# Side chains at a nanobody interface with an Fe-S oxidoreductase

The target, an Fe-S oxidoreductase sequence from Prolixibacteraceae: MIKKIKRVQKVLKAAALHSEEFRKASQMECPAGCSLCCLKKDIYASPLEFLPLAYHLHQTDKADAFYDELELRAENTICGIFTPLSLDGWGCTEYEYRGLICRLFGHSTTSDKMHQKRMVTCKTLKETPAYQELKPAQLLQAPPFQDYYMQLAAIDFQLANESLPINQAIKRAIELVSTYYSYRGTKKPA

The starting binder, a nanobody (VHH): EVQLVESGGGLVQPGGSLTLSCAASGFTVSSSSMAWYRQAPGKKRELVAGIGRFGRIVYMDSVKGRFTISRDNAKNSVYLQMNSLRAEDTAVYYCAYVSLRRERGYTLTPSWGQGTLVTVSS

The predicted pose of the binder on its target:
């Protein structure tokens, strides 16, 4: 479990670094305080990319409370680690534990079956001069989505290919960590 | 239009070596995310090794240190060098172009070749 979590953290860190490098190089900057992507209700993710969050919640004894909060939410709703009450100073309450999708969206590319490369970004960034002036060579320097998801697949192929609504992915990650430590820690009372 | 043709499979004893080749046509491997997958009898197909657009390489744990993925841009080909082969490496090996499908999230969507059988038996 710990070795798997550390491998996922390395992928997440590499993705964030690559996205930041491309953000700086392209000058595709989000407006200050923008949180529009966090307000989307249809974000999907793998439970694997949230194992670091689930481990953090387990180690800080917050996993059960957070899981119960997520149980009260509808299947396709706003990400459970985002808080709208902090809009002036805020967004993601667990920013350092956000998933791979959260680090790649905005400044990455996909390739489809027709071998076409496209930016995975939002309308706000598409309307910037920096995006509209992107040269093909600059586009090729953006993080490729499939390469980072392939790195997750090398860690745990079955789990990496689960695509769930984001709060279900987080709940599954919490379940996986809790189940693992329940079997190891047979001395832990409920 | 798009084709992936695997070759180099065969019967080998434990501890032996094989080189798998994948000739691609209809697209350029140097700018593509490429992978080798395998399917053992009665098991689901799994990722073995991958090579990304920037040359980042991944391996599943059980093959790390024994298998090497590479590509030859001039021949538009991808290779899998398999050393220290074990009985559990017995499978059909597939070369794949890895794309994404945006349908309820972003899902890896490999496009497969026909496969080449590797049998490791004493």
């Amino acid at each position: 479990m710990i070795k798997k979590i550390k491998r996922v953290q390395k992928v997440l860190k590499a993705a964030a670094l690559h996205s930041e490098e491309f953000r700086k190089a392209s000058q595709m900057e989000c407006p200050a305080g923008c949180s529009l992507c966090c307000l989307k209700k249809d974000i999907y993710a793998s439970p694997l990319e949230f194992l670091p969050l689930a481990y953090h919640l387990h180690q800080t004894d917050k996993a059960d409370a957070f899981y119960d909060e997520l149980e009260l939410r509808a299947e396709n709703t706003i990400c459970g680690i985002f808080t709208p009450l902090s809009l002036d100073g805020w967004g993601c309450t667990e920013y350092e534990y956000r998933g791979l999708i959260c680090r790649l969206f905005g400044h990455s590319t996909t390739s489809d079956k027709m071998h076409q490369k496209r930016m995975v970004t939002c309308k706000t960034l598409k309307e910037t001069p920096a995006y509209q002036e992107l040269k093909p060579a600059q586009l090729l320097q953006a993080p490729p989505f499939q390469d980072y998801y392939m790195q997750l697949a090398a860690i745990d192929f079955q789990l990496a290919n689960e695509s769930l609504p984001i709060n279900q992915a987080i709940k599954r990650a919490i379940e996986l960590v809790s189940t693992y430590y329940s079997y190891r820690g047979t001395k832990k009372p409920a | 239009e798009v084709q992936l043709v695997e070759s180099g499979g065969g019967l080998v004893q434990p501890g032996g070596s094989l080189t798998l080749s994948c000739a691609a046509s209809g697209f350029t491997v140097s700018s593509s995310s490429m992978a080798w997958y395998r399917q053992a009898p009665g098991k689901k197909r799994e990722l073995v090794a991958g090579i990304g657009r920037f040359g980042r390489i991944v391996y599943m744990d059980s093959v790390k240190g024994r298998f090497t993925i590479s590509r030859d841009n001039a021949k538009n080909s991808v290779y899998l060098q398999m050393n220290s082969l074990r009985a559990e490496d017995t499978a059909v090996y597939y070369c794949a172009y890895v794309s994404l499908r945006r349908e309820r999230g972003y899902t890896l969507t490999p496009s497969w070749g026909q496969g080449t059988l590797v049998t490791v038996s004493s």

Residues are numbered sequentially along each chain, without an antibody numbering scheme. The site combined the target's strand residues between Thr109 and Lys117 with a largely helical stretch from Leu140 to Phe157. All three binder CDR loops and several framework residues met this surface.

All structures and effects of substitutions were inferred from computational predictions, and none was measured. Each trial was compared with the parent sequence, meaning the best design up to that point.

## Trial 1

The binder carrying Tyr97 to Arg and Arg104 to Pro, both in CDR3, was predicted to bind far less tightly than the parent sequence. Tyr97 had rested against target His115 and hydrogen-bonded to the backbone of target Asp112. Arg104 had touched target Tyr44, its backbone bonding to target Ser163. The variant had no reliable placement and was dropped.

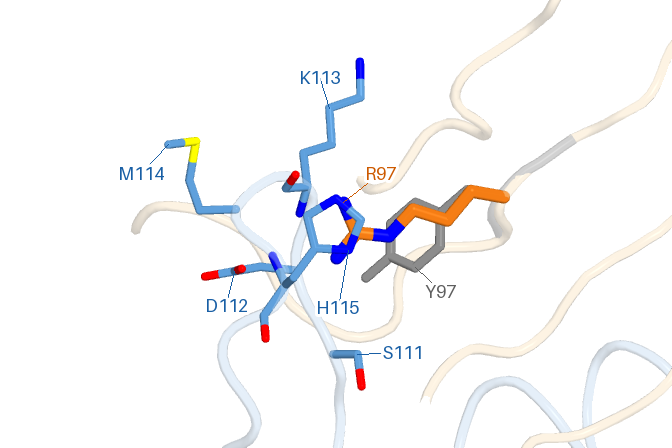
Tyr97 to Arg is overlaid on the parent pose, with the old side chain gray, the new one orange and target Ser111 through His115 blue. The close-ups each come from a single predicted structure, whose polar contacts are dashed; some don't hold up in repeat predictions, and the text doesn't count them.

## Trial 2

When Val58 to Thr, Tyr97 to Arg and Arg102 to Ile were modeled, the complex was greatly destabilized. Val58 in CDR2 had lain against target Gln151 and Ala154. Replacing Arg102 in CDR3 might have eased repulsion from target Lys40, but no dependable pose emerged, and the parent sequence stayed.

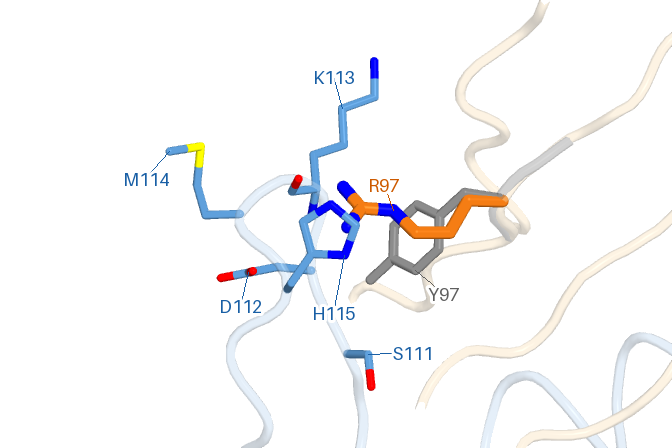
Tyr97 to Arg is overlaid on the parent pose near target Asp112 and His115.

## Trial 3

With Ser31 to Glu, Tyr59 to Met and Tyr106 to Trp, predicted recognition of the target was greatly improved. In CDR1, Glu31 kept the backbone hydrogen bond to target Lys117 and also reached target Leu140. In CDR3, Trp106 exchanged target Ile101 for Tyr149 while retaining Thr110, Val120 and Phe145, a mostly nonpolar patch suited to a broad ring. Position 59 in CDR2 only grazed target Ala154 before and after, although neighboring Val58 gained contact with target Met150. All three substitutions were carried forward, their separate contributions unknown.

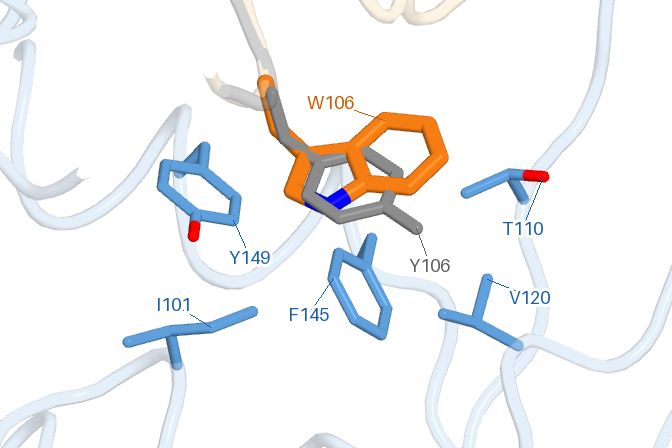
Tyr106 to Trp is shown among target Ile101, Thr110, Val120, Phe145 and Tyr149.

## Trial 4

The Arg53 to Met, Leu100 to His and Trp106 to Val variant was predicted to bind much more weakly. Arg53 in CDR2 had hydrogen-bonded to the target backbone at Leu140 and Ala142, which methionine's side chain cannot do. Leu100 and Trp106 in CDR3 had both contacted target Phe145, where a more polar or smaller residue might fit poorly. The new contacts were uncertain, and nothing was kept.

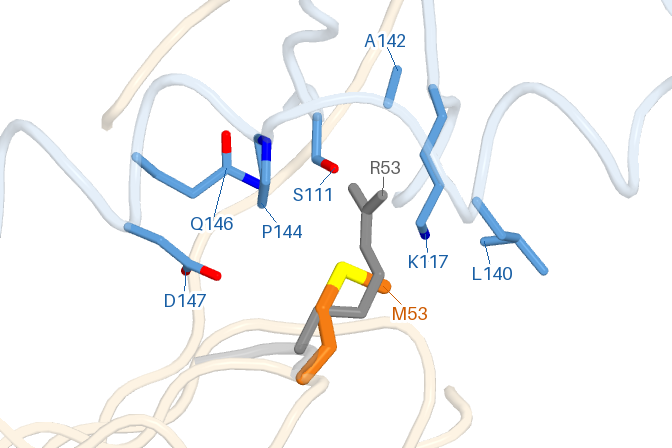
Arg53 to Met is overlaid on the parent pose near target Leu140, Ala142 and Pro144.

## Trial 5

Modeling Tyr97 to Ser with Ser99 to Leu strongly destabilized the complex. Both CDR3 positions had engaged target Asp112. Serine probably could not match tyrosine's reach, and leucine may have crowded the aspartate, but no trustworthy structure showed this. The parent sequence was retained.

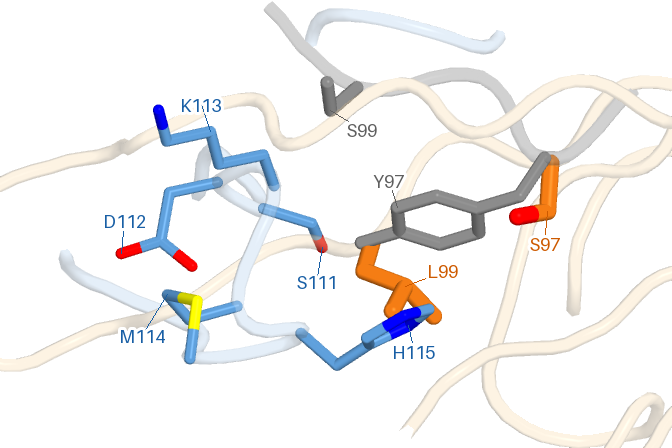
Tyr97 to Ser and Ser99 to Leu are overlaid on the parent pose beside target Ser111 through His115.

## Trial 6

In the Phe27 to Tyr and Val98 to Thr variant, computed recognition was far poorer. Phe27 in CDR1 had leaned on target His115, and Val98 in CDR3 on target Met150. Each substitution introduced a hydroxyl into a nonpolar side chain, perhaps without a bonding partner. The pose was unresolved, and both were discarded.

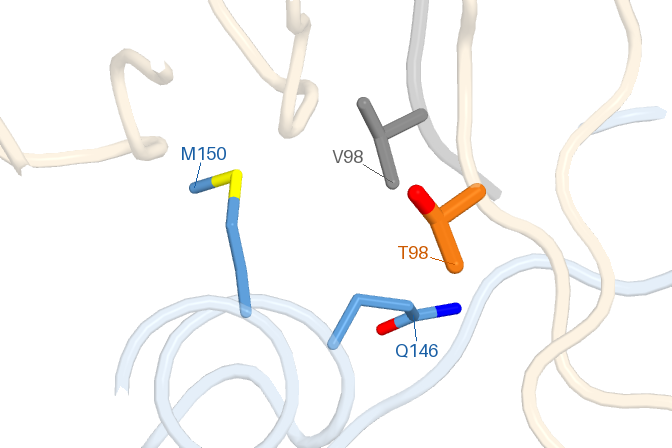
Val98 to Thr is shown with target Gln146 and Met150.

## Trial 7

The binder with Glu31 to Arg and Met59 to Val was predicted to hold the target far less tightly. Reversing the charge near target Lys117 could have caused repulsion, whereas Met59 had scarcely met the target. Without a credible pose the cause remained open, and neither substitution was kept.

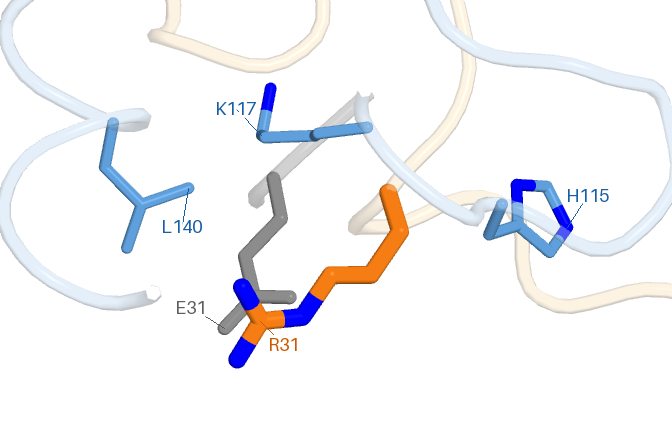
Glu31 to Arg is shown with target His115, Lys117 and Leu140.

## Trial 8

When Glu31 to Tyr, Ser33 to Gly and Arg102 to His were modeled, the complex lost much of its stability. CDR1 gave up its negative charge near target Lys117 and the Ser33 hydroxyl that had bonded to target Asp147. Arg102 had merely brushed target Asp42. The variant could not be placed reliably and was set aside.

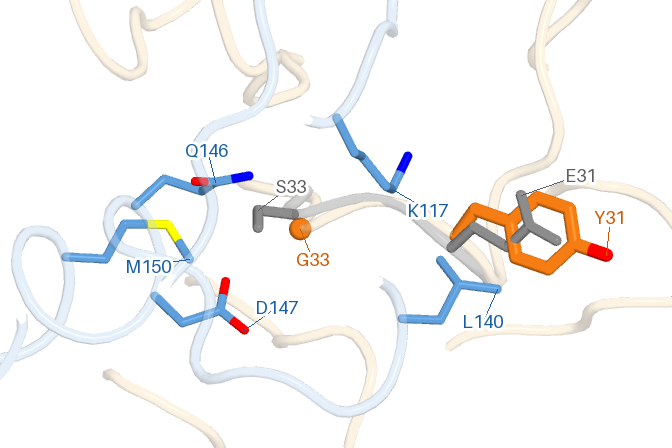
Glu31 to Tyr and Ser33 to Gly are overlaid on the parent pose near target Lys117, Gln146 and Asp147.

## Trial 9

With Glu31 to Asp and Tyr97 to Arg, predicted recognition fell far below that of the parent sequence. The shorter Asp31 lost target Leu140. Arg97 stayed against target His115 and hydrogen-bonded to it, but the bond to the target's Asp112 backbone disappeared. Binder Ser99 also left target Asp112, and binder Arg56 left target Tyr148. The pair was dropped.

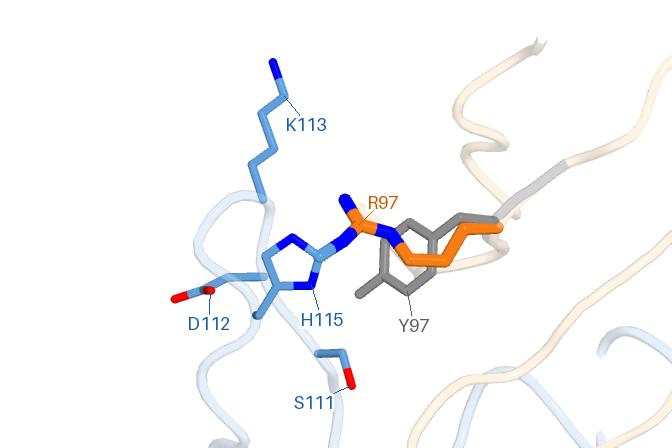
Tyr97 to Arg is shown with target Ser111, Asp112, Lys113 and His115.

## Trial 10

The Tyr97 to Arg and Arg104 to Gly variant was expected to bind much less tightly. Arg97 again bonded to target His115 in place of Asp112, while Gly104 hardly reached target Tyr44. Binder Phe27 and Ser99 lost their packing, and binder Arg101 approached the like charge of target Lys113. The disturbance apparently spread beyond the substituted positions, and the parent sequence stood.

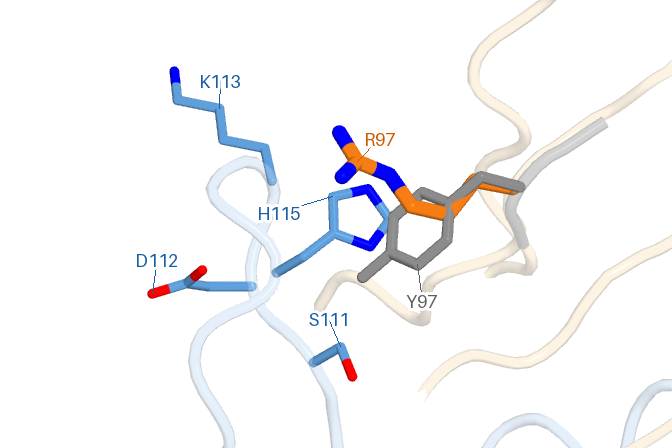
Tyr97 to Arg is shown beside target Asp112, Lys113 and His115.

## Trial 11

Modeling Arg53 to Tyr with Phe54 to Tyr greatly destabilized the complex. Tyr53 hydrogen-bonded to target Thr109 but lacked arginine's bonds to the target backbone at Leu140 and Ala142. Tyr54 kept its predecessor's packing and added bonds to the target backbone at Leu140 and Gln141. These CDR2 gains seemingly did not offset the losses, which included some CDR1 packing. Neither substitution was retained.

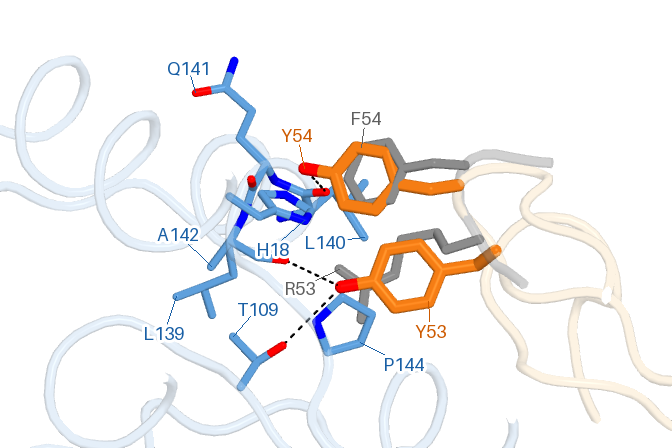
Arg53 to Tyr and Phe54 to Tyr are shown with target His18, Thr109 and Leu139 through Ala142.

## Trial 12

In the Arg56 to Lys and Trp106 to Tyr variant, predicted recognition improved. Lys56 in CDR2 settled against target Gln151, giving up arginine's packing and hydrogen bond with target Tyr148. The restored Tyr106 regained target Ile101, kept target Tyr149 and released target Val120. The contacts did not clearly explain the gain. Both substitutions entered the parent sequence.

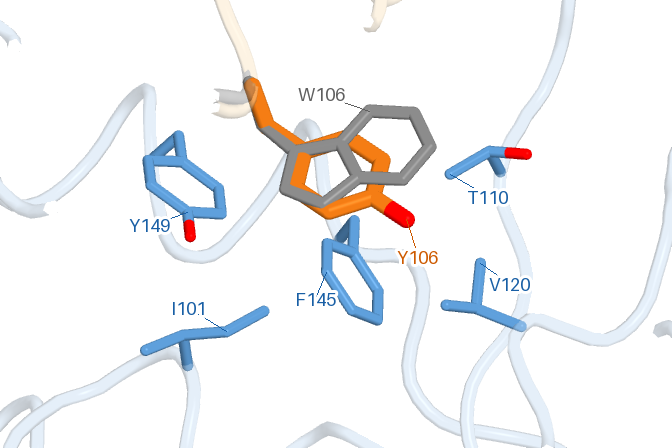
Trp106 to Tyr is shown among target Ile101, Val120, Phe145 and Tyr149.

## Trial 13

On this new background, the Tyr97 to Arg and Arg104 to Pro variant was predicted to bind less tightly. Arg97 once more bonded to target His115 instead of Asp112. Pro104 still touched target Tyr44 but lost the backbone bond to target Ser163. The penalty was milder than in trial 1, suggesting that the surrounding sequence mattered, but the pair was again dropped.

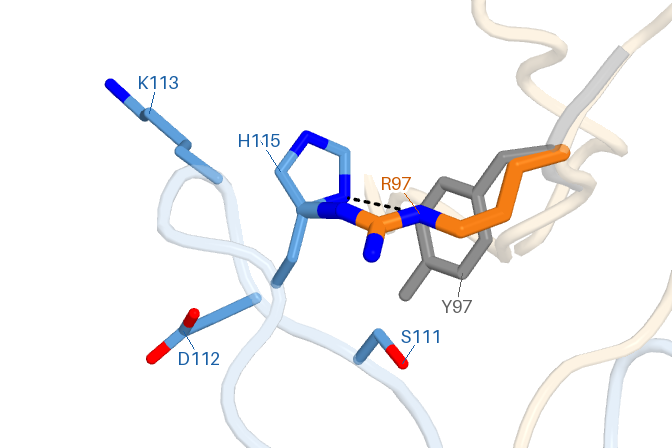
Tyr97 to Arg is shown near target Ser111, Asp112 and His115.

## Trial 14

When Phe27 to Gln and Tyr97 to Ser were modeled, the complex was severely destabilized. Both aromatic rings had lain against target His115, and smaller polar side chains probably left it poorly covered. No convincing pose was found, and the parent sequence remained.

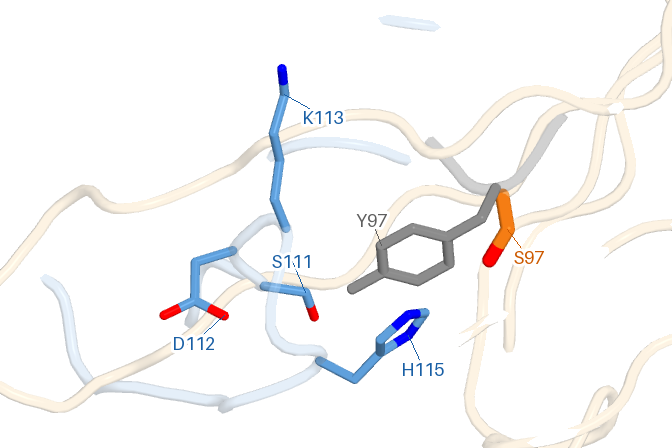
Tyr97 to Ser is overlaid on the parent pose near target Asp112 and His115.

## Trial 15

With Glu31 to Asp and Leu100 to Trp, computed recognition was better than in the parent sequence. Trp100 kept target Phe145 and Gln146 and extended to Ile101 and Tyr149, plausibly filling that patch more completely. Its backbone hydrogen bonding moved from target Ser111 to Thr110, while binder Tyr97 switched its bond from target Asp112 to Ser111. Asp31 touched target Leu140 but lost the backbone bond to target Lys117. Both substitutions were carried forward, and neither could be credited alone.

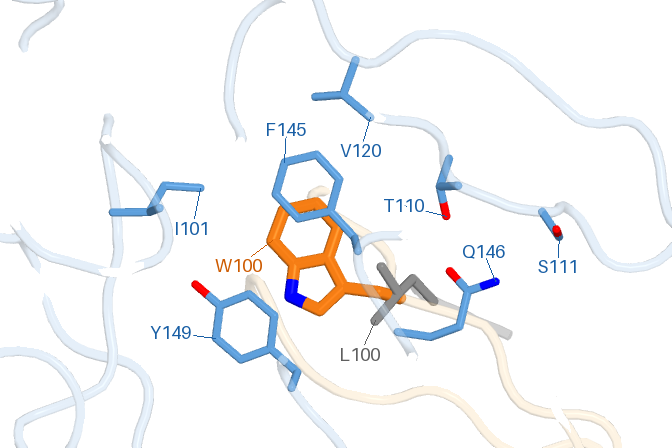
Leu100 to Trp is shown among target Ile101, Thr110, Phe145, Gln146 and Tyr149.

## Trial 16

The Ser33 to Glu, Arg102 to Tyr and Leu108 to Asp variant was predicted to bind far more weakly. Ser33 had hydrogen-bonded to target Gln146 and Asp147, where glutamate could bring crowding and repulsion. In CDR3, Arg102 had touched target Val120, and Leu108 had covered target Gln146, Tyr149 and Met150, probably a costly place to bury a charge. The variant's placement was uncertain, and it was discarded.

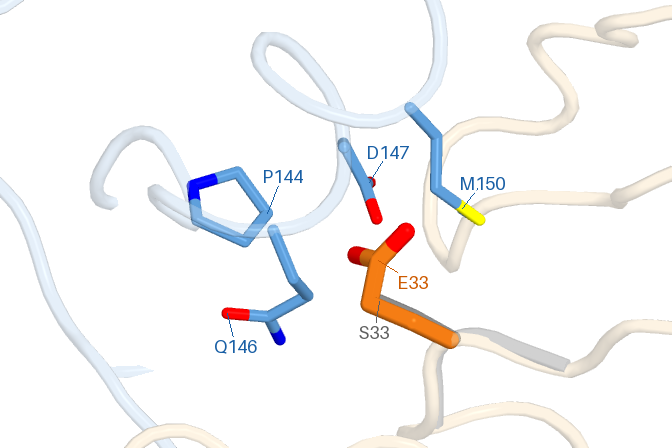
Ser33 to Glu is overlaid on the parent pose near target Gln146 and Asp147.

## The resulting design

The best design came from trial 15 and was predicted to bind far better than the start. Its net substitutions were Ser31 to Asp, Arg56 to Lys, Tyr59 to Met and Leu100 to Trp.

Final binder sequence: EVQLVESGGGLVQPGGSLTLSCAASGFTVSDSSMAWYRQAPGKKRELVAGIGRFGKIVMMDSVKGRFTISRDNAKNSVYLQMNSLRAEDTAVYYCAYVSWRRERGYTLTPSWGQGTLVTVSS

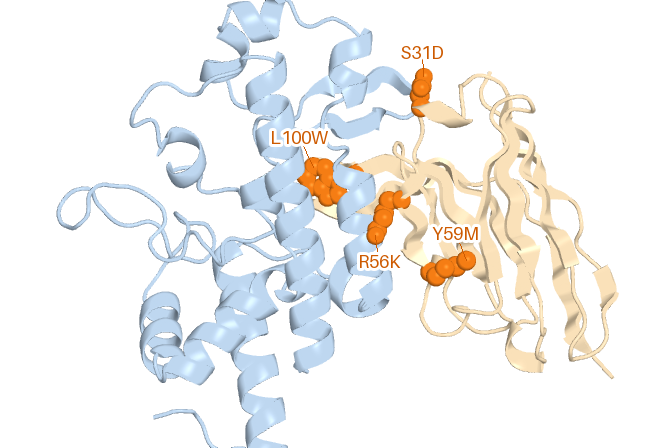
The whole final complex is shown with the target pale blue, the binder pale orange and side chains that differ from the start as orange spheres.

## What this target wants from a binder

Because substitutions always came in groups, preferences at single positions remain inferences. The predictions favored large hydrophobic or aromatic CDR3 side chains around target Ile101, Phe145 and Tyr149: Trp at binder position 100, Tyr or Trp at 106, and Leu at 108. They also favored binder Phe27 and Tyr97 against target His115, and binder Arg53 bonding to the target backbone near Leu140. Supporting these were the binder's small Ser33 beside target Asp147, an acidic residue at 31, and nonpolar Val58 and Val98 against target Met150.

The clearest thing to avoid was replacing binder Tyr97, since every variant with Arg or Ser there was predicted to be worse. The predictions also disfavored binders with Arg or Tyr at 31, Gly or Glu at 33, Met or Tyr at 53, or smaller or more polar side chains at the hydrophobic CDR3 positions.